Designing a minibinder against a BrnT family toxin

A phenylalanine in a loop, directly after a proline, marks the binding site on this target, a BrnT family toxin from Cyanophyceae. The loop leads from a helix bearing aromatic side chains into a valine-rich strand, with aspartates bordering the nonpolar surface. The binder is a helical miniprotein of 82 residues. All structures and binding effects described here are computed, not measured.

Target sequence: MERKFILNGITFIWNEEKARQNKIKHKGVTFERAIEAFFDPFLVVVDASRNYEARDAIIAMDKQNYLLFVVHLQQEDDMIRIISARKATRKERNYYEN

Starting binder sequence: MPSEEERGRLRRIQLQIKFFLLFFGPSINPELREEIERVLAEGVEKGDIEEMKERYREVLEKYKEEHPEFVEAFEKLLRRLQ

Predicted complex (target, then binder):
Amino acid sequence: MERKFILNGITFIWNEEKARQNKIKHKGVTFERAIEAFFDPFLVVVDASRNYEARDAIIAMDKQNYLLFVVHLQQEDDMIRIISARKATRKERNYYEN
Amino acid sequence: MPSEEERGRLRRIQLQIKFFLLFFGPSINPELREEIERVLAEGVEKGDIEEMKERYREVLEKYKEEHPEFVEAFEKLLRRLQ
Repeated sequence: MERKFILNGITFIWNEEKARQNKIKHKGVTFERAIEAFFDPFLVVVDASRNYEARDAIIAMDKQNYLLFVVHLQQEDDMIRIISARKATRKERNYYEN
Repeated sequence: MPSEEERGRLRRIQLQIKFFLLFFGPSINPELREEIERVLAEGVEKGDIEEMKERYREVLEKYKEEHPEFVEAFEKLLRRLQ
């Protein structure tokens, strides 16, 4: 149930069922689009921690210039686990632009 | 010693620069890349974000003519760091 996608020496991994659930919950946003956002040179990293787990998110543009909010975990130096992805809110867009 | 909040900031800055280099790293000379990474490692060790920014400005000035696109983008990144 794990997917791997390797790009420029970085391995992006995710659970297939979570990707399916994410697509339903977040208006069709795919984890493949989330990967694109990691290559936005102007991305912003923000705290996305929950009560039980430290997490980070990026706020960044995909290749179609949609601003995404992507929760992820850094595993090893070259592995990124994608947890969730959605379109950024207005407040998150303001944070990205400022 | 940096607080937990400051350690979180340093980690996010470290990730920010690491991801920035995913985009630009292949296009710049190895010496510049090594300097970027060295300043990051030392800045994280010391926990002094403002000193790290100042050292980056010095590095960018050295490479301004050789890698103008990278320098311009990295300067924007530095301005957005808290």

The starting binder lays helix 1 across the site, from Arg11 beside target Asp56 to Phe24 beside target Pro41. From helix 4, Lys76 and Arg80 reach the loop phenylalanine, target Phe42. Each variant is made from the best design so far, the incumbent, and compared with it. Target residues are always labelled as such; all other residues and all replacements belong to the binder.

Against the incumbent, R11N/L22V is predicted to bind far more weakly. Arg11 forms a salt bridge with target Asp56, and Leu22 rests against target Ile10 and Phe39, whereas the variant cannot be placed reliably. Asparagine has no charge and valine has less reach than leucine, so either replacement could loosen helix 1. The starting design stays.

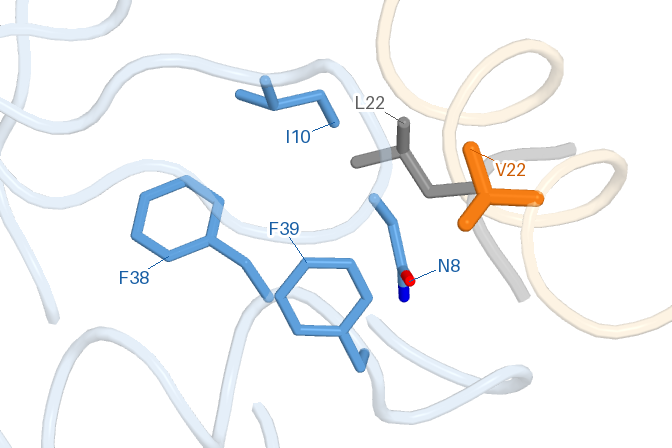
L22V near target Ile10, Phe38 and Phe39, with the old side chain in gray, the new one in orange and target residues in blue. Here and below, any dashes link polar atoms that lie close in one sampled model; some don't hold up in repeat predictions, and the text doesn't count them.

The model reports essentially unaltered binding for F19Y/F20L. Phe19 sits among target Phe38, Leu43, Val45, Ile58, His72 and Ile80. Tyr19 keeps all but the last and adds a hydrogen bond to target His72, while Leu20 takes over the contact of Phe20 with target Pro41. Elsewhere, Lys18 meets target Gln74 and Arg80 meets target Val44, but Gln16 loses its hydrogen bond to the backbone of target Leu43. Gains and losses may cancel, and neither replacement is kept.

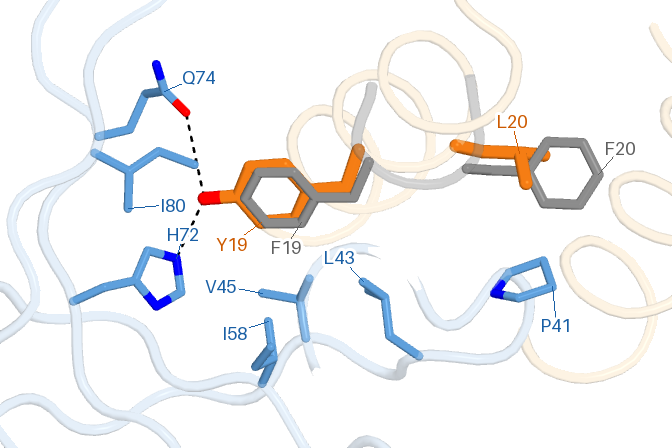
F19Y/F20L with target Pro41, Leu43, Val45, Ile58 and His72.

The predicted effect of F23Y/R80V is weaker binding. Tyr23 retains the contact with target Pro41 and extends to target Phe39. Arg80, however, donates hydrogen bonds to the backbone of target Phe42 and Tyr96, and the short, nonpolar Val80 makes no lasting contact. That loss seems the more probable cause, and the variant is set aside.

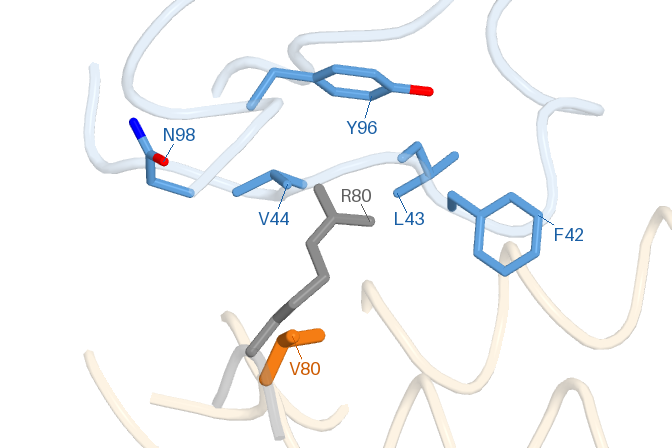
R80V with target Phe42, Val44 and Tyr96.

If the binder is given R12W/F23V, it is expected to bind the target far worse. Arg12 lies along target Val45, Val46 and Asp47, and Phe23 covers target Pro41. The variant has no dependable bound arrangement and is dropped. A rigid indole may be unable to follow the strand as arginine does, and valine may fall short of the proline.

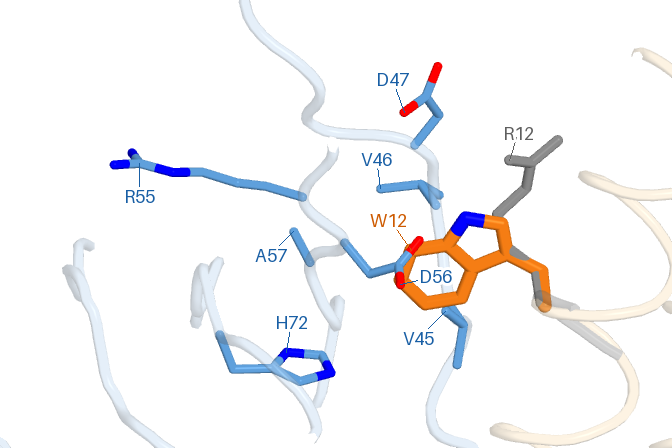
R12W, laid onto the earlier design's pose, with target Val45, Val46, Asp47 and Asp56.

If R12N/R80M is made, binding is predicted to be much poorer. No convincing complex emerges, so the incumbent stands. Asparagine offers less length than Arg12 to lay along the target strand, and no charge to complement target Asp47. Methionine is long and flexible, but its side chain cannot donate the hydrogen bonds that Arg80 makes. Either deficit could contribute.

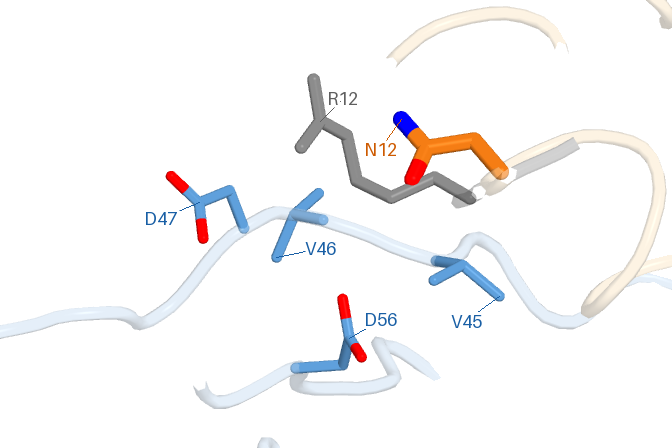
R12N with target Val45, Val46, Asp47 and Asp56.

Compared with the incumbent, Q16K/A73K is far weaker in predicted binding. Gln16 hydrogen bonds to the backbone of target Leu43, and Ala73 only grazes target Phe42. The variant's position on the target is uncertain, and it is discarded. Both lysines would bring charge close to nonpolar side chains, where shedding water may cost more than any new contact repays.

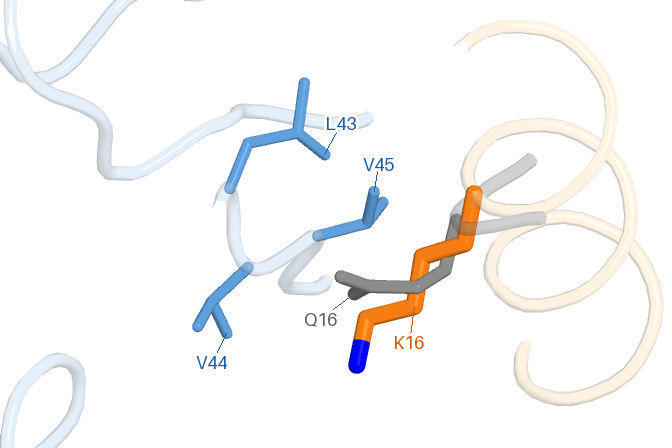
Q16K with target Leu43, Val44 and Val45.

For L22Y/F23Y, the model predicts improved binding. Tyr22 keeps the contacts of leucine with target Ile10 and Phe39 and also reaches target Ile80. Tyr23 again spans target Phe39 and Pro41, where phenylalanine meets only the proline. The rings plausibly cover this nonpolar patch more fully. The result also supports R80V as the source of the earlier loss with F23Y, although neither tyrosine is tested alone. This variant becomes the incumbent.

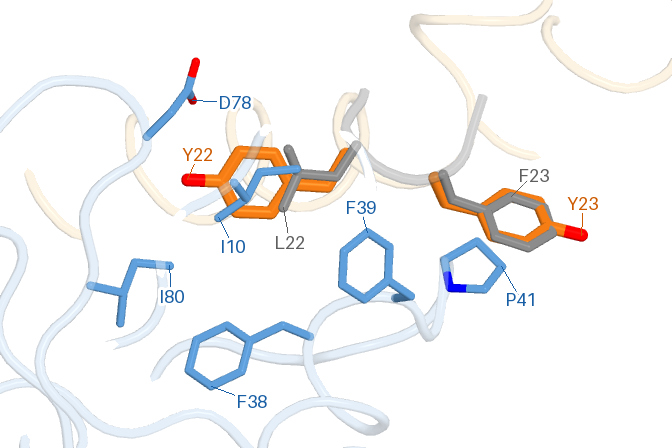
L22Y/F23Y with target Ile10, Phe39, Pro41 and Ile80.

The expected effect of Q16M/F24E is that binding gets much weaker. In the incumbent, Gln16 both lies against target Leu43 and Val45 and hydrogen bonds to their backbone, while Phe24 rests on target Pro41. The variant yields no trustworthy complex and is not kept. Methionine lacks the amide that pairs with the backbone, and glutamate puts a charge against a nonpolar ring, so both are plausible causes.

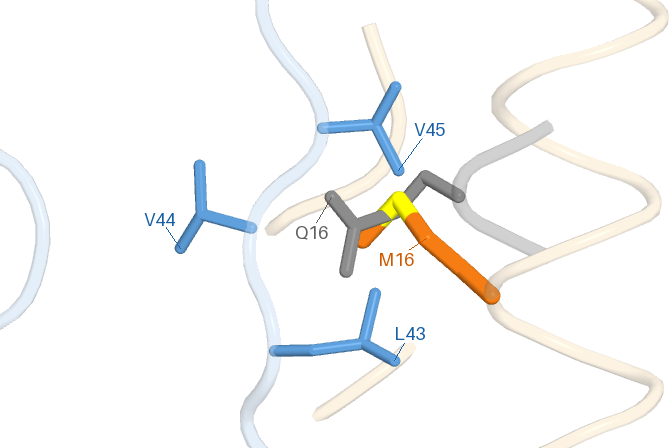
Q16M with target Leu43, Val44 and Val45.

Given Q16F/Y22T, the binder is predicted to bind the target far worse. The model cannot settle on a placement, and the incumbent remains. Phenylalanine would remove the hydrogen bonds of Gln16 and might crowd the target strand. Threonine is probably too short to reach across target Ile10, Phe39 and Ile80 as Tyr22 does.

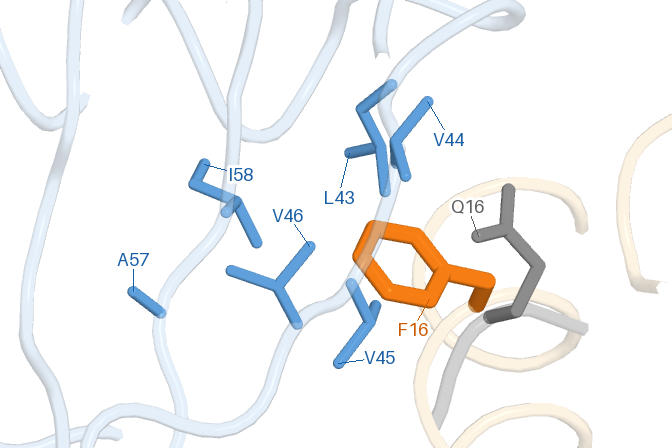
Q16F, laid onto the earlier design's pose, with target Leu43, Val44, Val45 and Ile58.

If F19M/L40K is made, binding is expected to be better. Met19 still touches target Leu43 but trades the other partners of phenylalanine for target Ile10 and Phe39. Position 40, in helix 2, has no persistent target contact before or after. Arg11 gains packing and a backbone hydrogen bond with target Gln74, and Arg12 reaches target Asp56 as Leu15 leaves it. Gln16 loses its bond to target Leu43, and Phe20 eases away from target Pro41. Flexible methionine may let helix 1 seat differently, though an indirect effect of Lys40 cannot be excluded. Both replacements are carried forward.

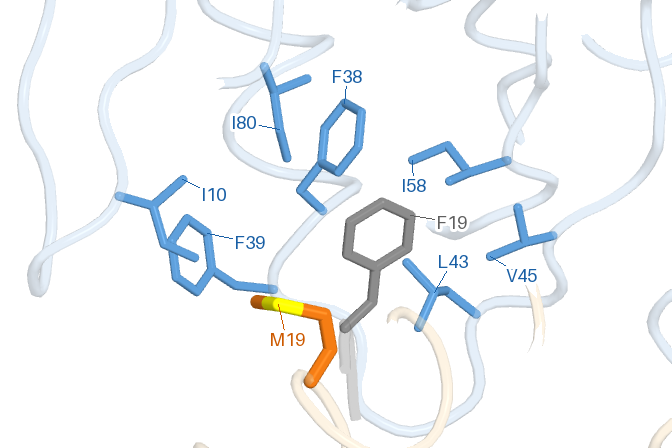
F19M with target Ile10, Phe38, Phe39, Leu43 and Val45.

Set against the incumbent, R11N/R80N is predicted to be a far weaker binder. Arg11 engages target Asp56 and Gln74, and Arg80 now hydrogen bonds to the backbone of target Tyr96. The variant lacks a credible docked position and is dropped. Asparagine can donate hydrogen bonds, so the result suggests that length or positive charge matters at one or both positions.

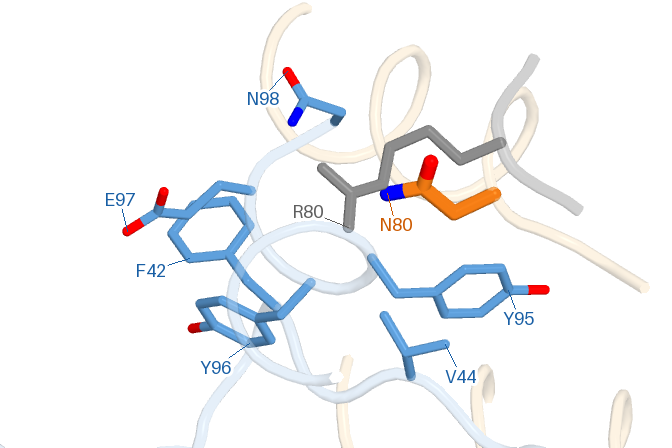
R80N with target Phe42, Tyr95 and Tyr96.

On the present incumbent, Q16F/Y22T gives severely impaired binding as modelled. Here Gln16 lies against target Val44 and Val45 and bonds to the backbone of the latter, while Tyr22 touches target Phe39 and hydrogen bonds to target Asn8. Once more no reliable complex forms, and the pair is rejected. The shifted interface apparently still depends on the amide, the long phenolic side chain, or both.

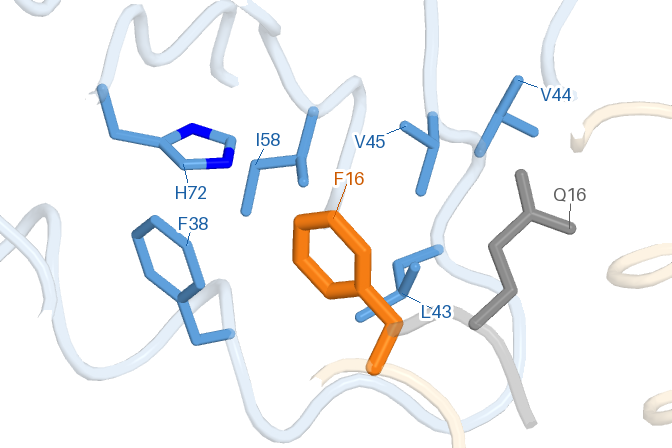
Q16F with target Phe38, Leu43, Val44 and Val45.

The predicted effect of F24D/R80F is much weaker binding. Phe24 now covers target Pro41 and Phe42, a surface that a small, charged aspartate should suit poorly. A phenyl ring at position 80 cannot reproduce the hydrogen bond from arginine to target Tyr96. These explanations remain inferences, since the variant's placement is unresolved, and the incumbent is retained.

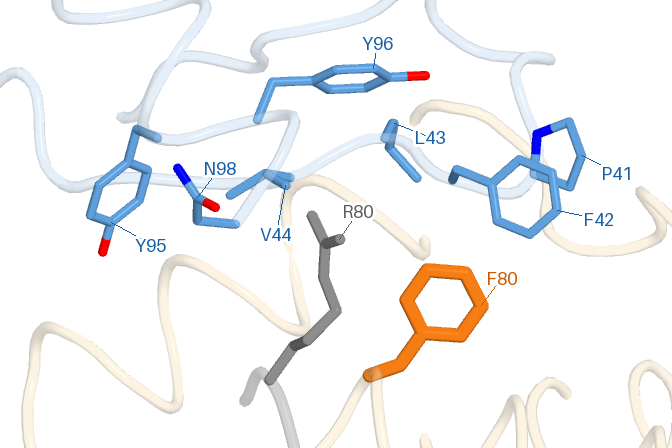
R80F, laid onto the earlier design's pose, with target Phe42, Val44, Tyr95 and Tyr96.

If the binder is given R12F/R80L, it is expected to bind far worse. Arg12 now forms a salt bridge with target Asp56 as well as lying along the strand. Nonpolar replacements would remove both this bridge and the bond from Arg80 to the target backbone. The variant finds no clear binding mode and is discarded, which suggests that hydrophobic bulk does not make up for these polar contacts.

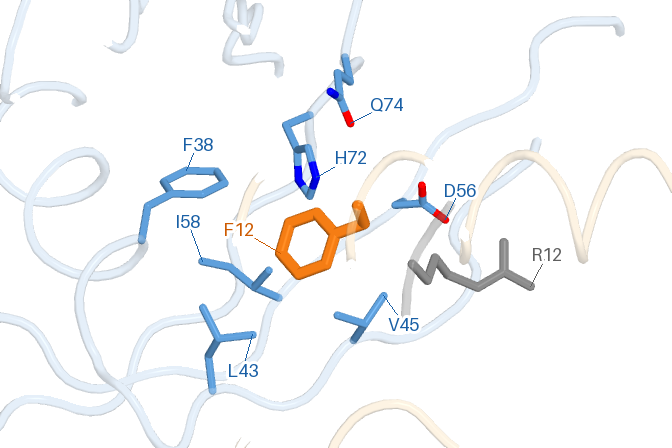
R12F with target Val45, Asp56, Ile58 and His72.

If F20L/R80K is made, binding is predicted to be poorer. Leu20, like Phe20, only brushes target Pro41. Lys80 preserves the hydrogen bond to the backbone of target Tyr96 and adds one to that of target Tyr95, but Phe24 loses its hold on target Pro41. Looser packing around the loop may be responsible, although the contacts at the replaced positions do not explain the decline, and F20L was tolerated earlier alongside F19Y. The incumbent stays.

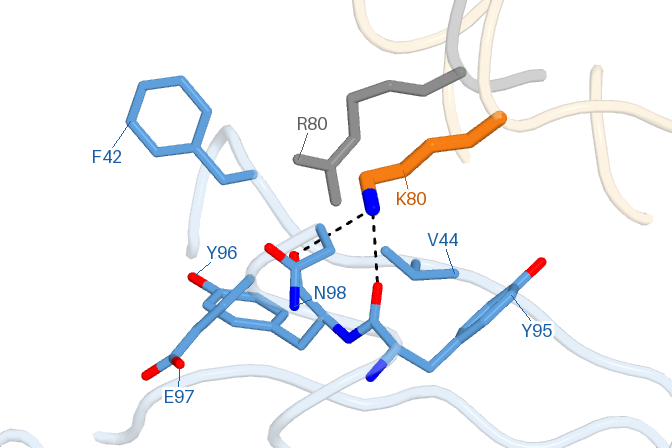
R80K with target Phe42, Tyr95 and Tyr96.

Relative to the incumbent, L15F/R80Y is computed to bind far more weakly. Leu15 fits against target Val45 and Gln74, where a larger ring might hold the helix away. Tyrosine at position 80 has a hydrogen bond donor but lacks the charge and flexibility with which arginine approaches target Tyr96. The variant cannot be positioned with confidence and is not kept.

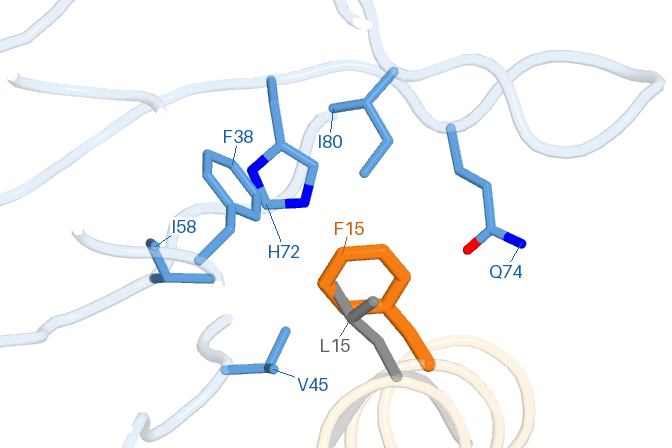
L15F with target Val45, Ile58, His72 and Gln74.

The model reports greatly impaired binding for R11K/Y23F. Arg11 pairs with target Asp56 and engages target Gln74, and Tyr23 rests on target Pro41. Conservative as the replacements look, they leave no well-defined complex, and the incumbent stands. Since Phe23 meets the same proline in the starting design, suspicion falls on Lys11, which keeps the charge but lacks the broad guanidinium group. A role for the lost tyrosine hydroxyl remains possible.

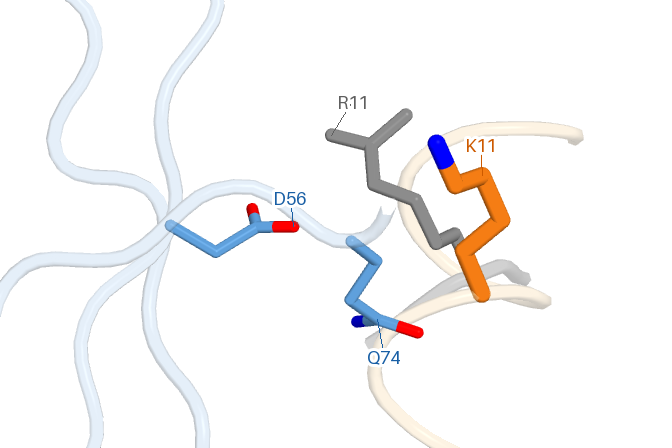
R11K with target Asp56 and Gln74.

The predicted effect of Q14K/R80K is stronger binding. Neither glutamine nor lysine at position 14 stays in contact with the target. Lys80 keeps the bond to the backbone of target Tyr96 and also leans on target Phe42, as Phe20 and Lys76 now do. Gln16 regains contact with target Leu43, while Arg11 loses its backbone hydrogen bond with target Gln74. Closer enclosure of the loop phenylalanine may explain the gain. Because R80K fares worse when paired with F20L, however, it cannot take the credit alone. Both replacements are adopted.

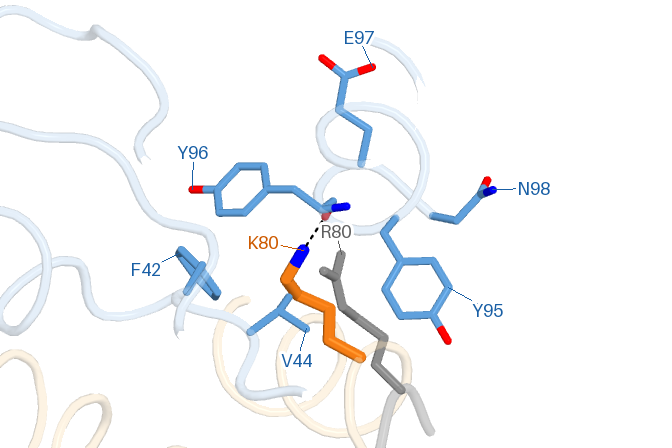
R80K with target Phe42, Val44, Tyr95 and Tyr96.

This variant is the best design overall and carries Q14K/F19M/L22Y/F23Y/L40K/R80K. It is predicted to bind far better than the starting design, with a confidently modelled interface.

Final binder sequence: MPSEEERGRLRRIKLQIKMFLYYFGPSINPELREEIERVKAEGVEKGDIEEMKERYREVLEKYKEEHPEFVEAFEKLLRKLQ

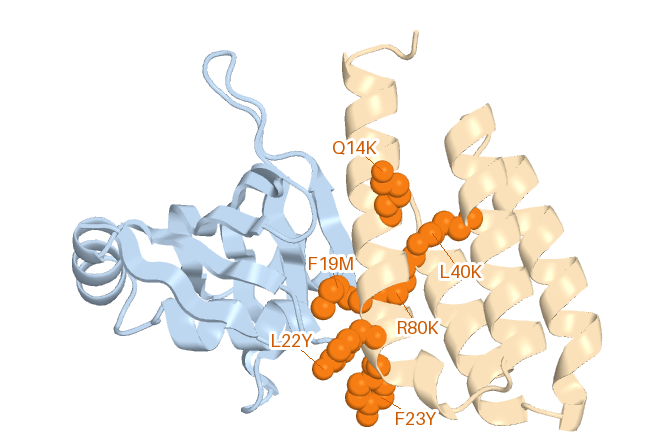
The whole final complex, with the target in pale blue, the binder in pale orange and the side chains that differ from the start as orange spheres.

The predictions favor a binder whose first helix matches the changing chemistry along the site. At the acidic end, they favor arginines at positions 11 and 12 for salt bridges with target Asp56, and the final model also pairs Lys18 with target Asp78. In the middle, they favor Leu15 against target Val45, Gln16 bonded to the backbone of target Leu43 and Val45, and a flexible Met19 among target Ile10, Phe39 and Leu43. Aromatic rings cover the remainder: Tyr22 at target Asn8 and Phe39, and Phe20, Tyr23 and Phe24 around target Pro41 and Phe42.

On helix 4, the predictions favor Lys76 against target Phe42 and a long, positively charged donor at position 80 that reaches the backbone of target Tyr96. They disfavor variants that give up Arg11, Arg12 or Gln16, enlarge Leu15, put small side chains at 22 or 23, place an acid at 24, or leave position 80 uncharged. Since the replacements all come in pairs, each preference is an inference, best supported where different variants agree, as at positions 12, 16 and 80.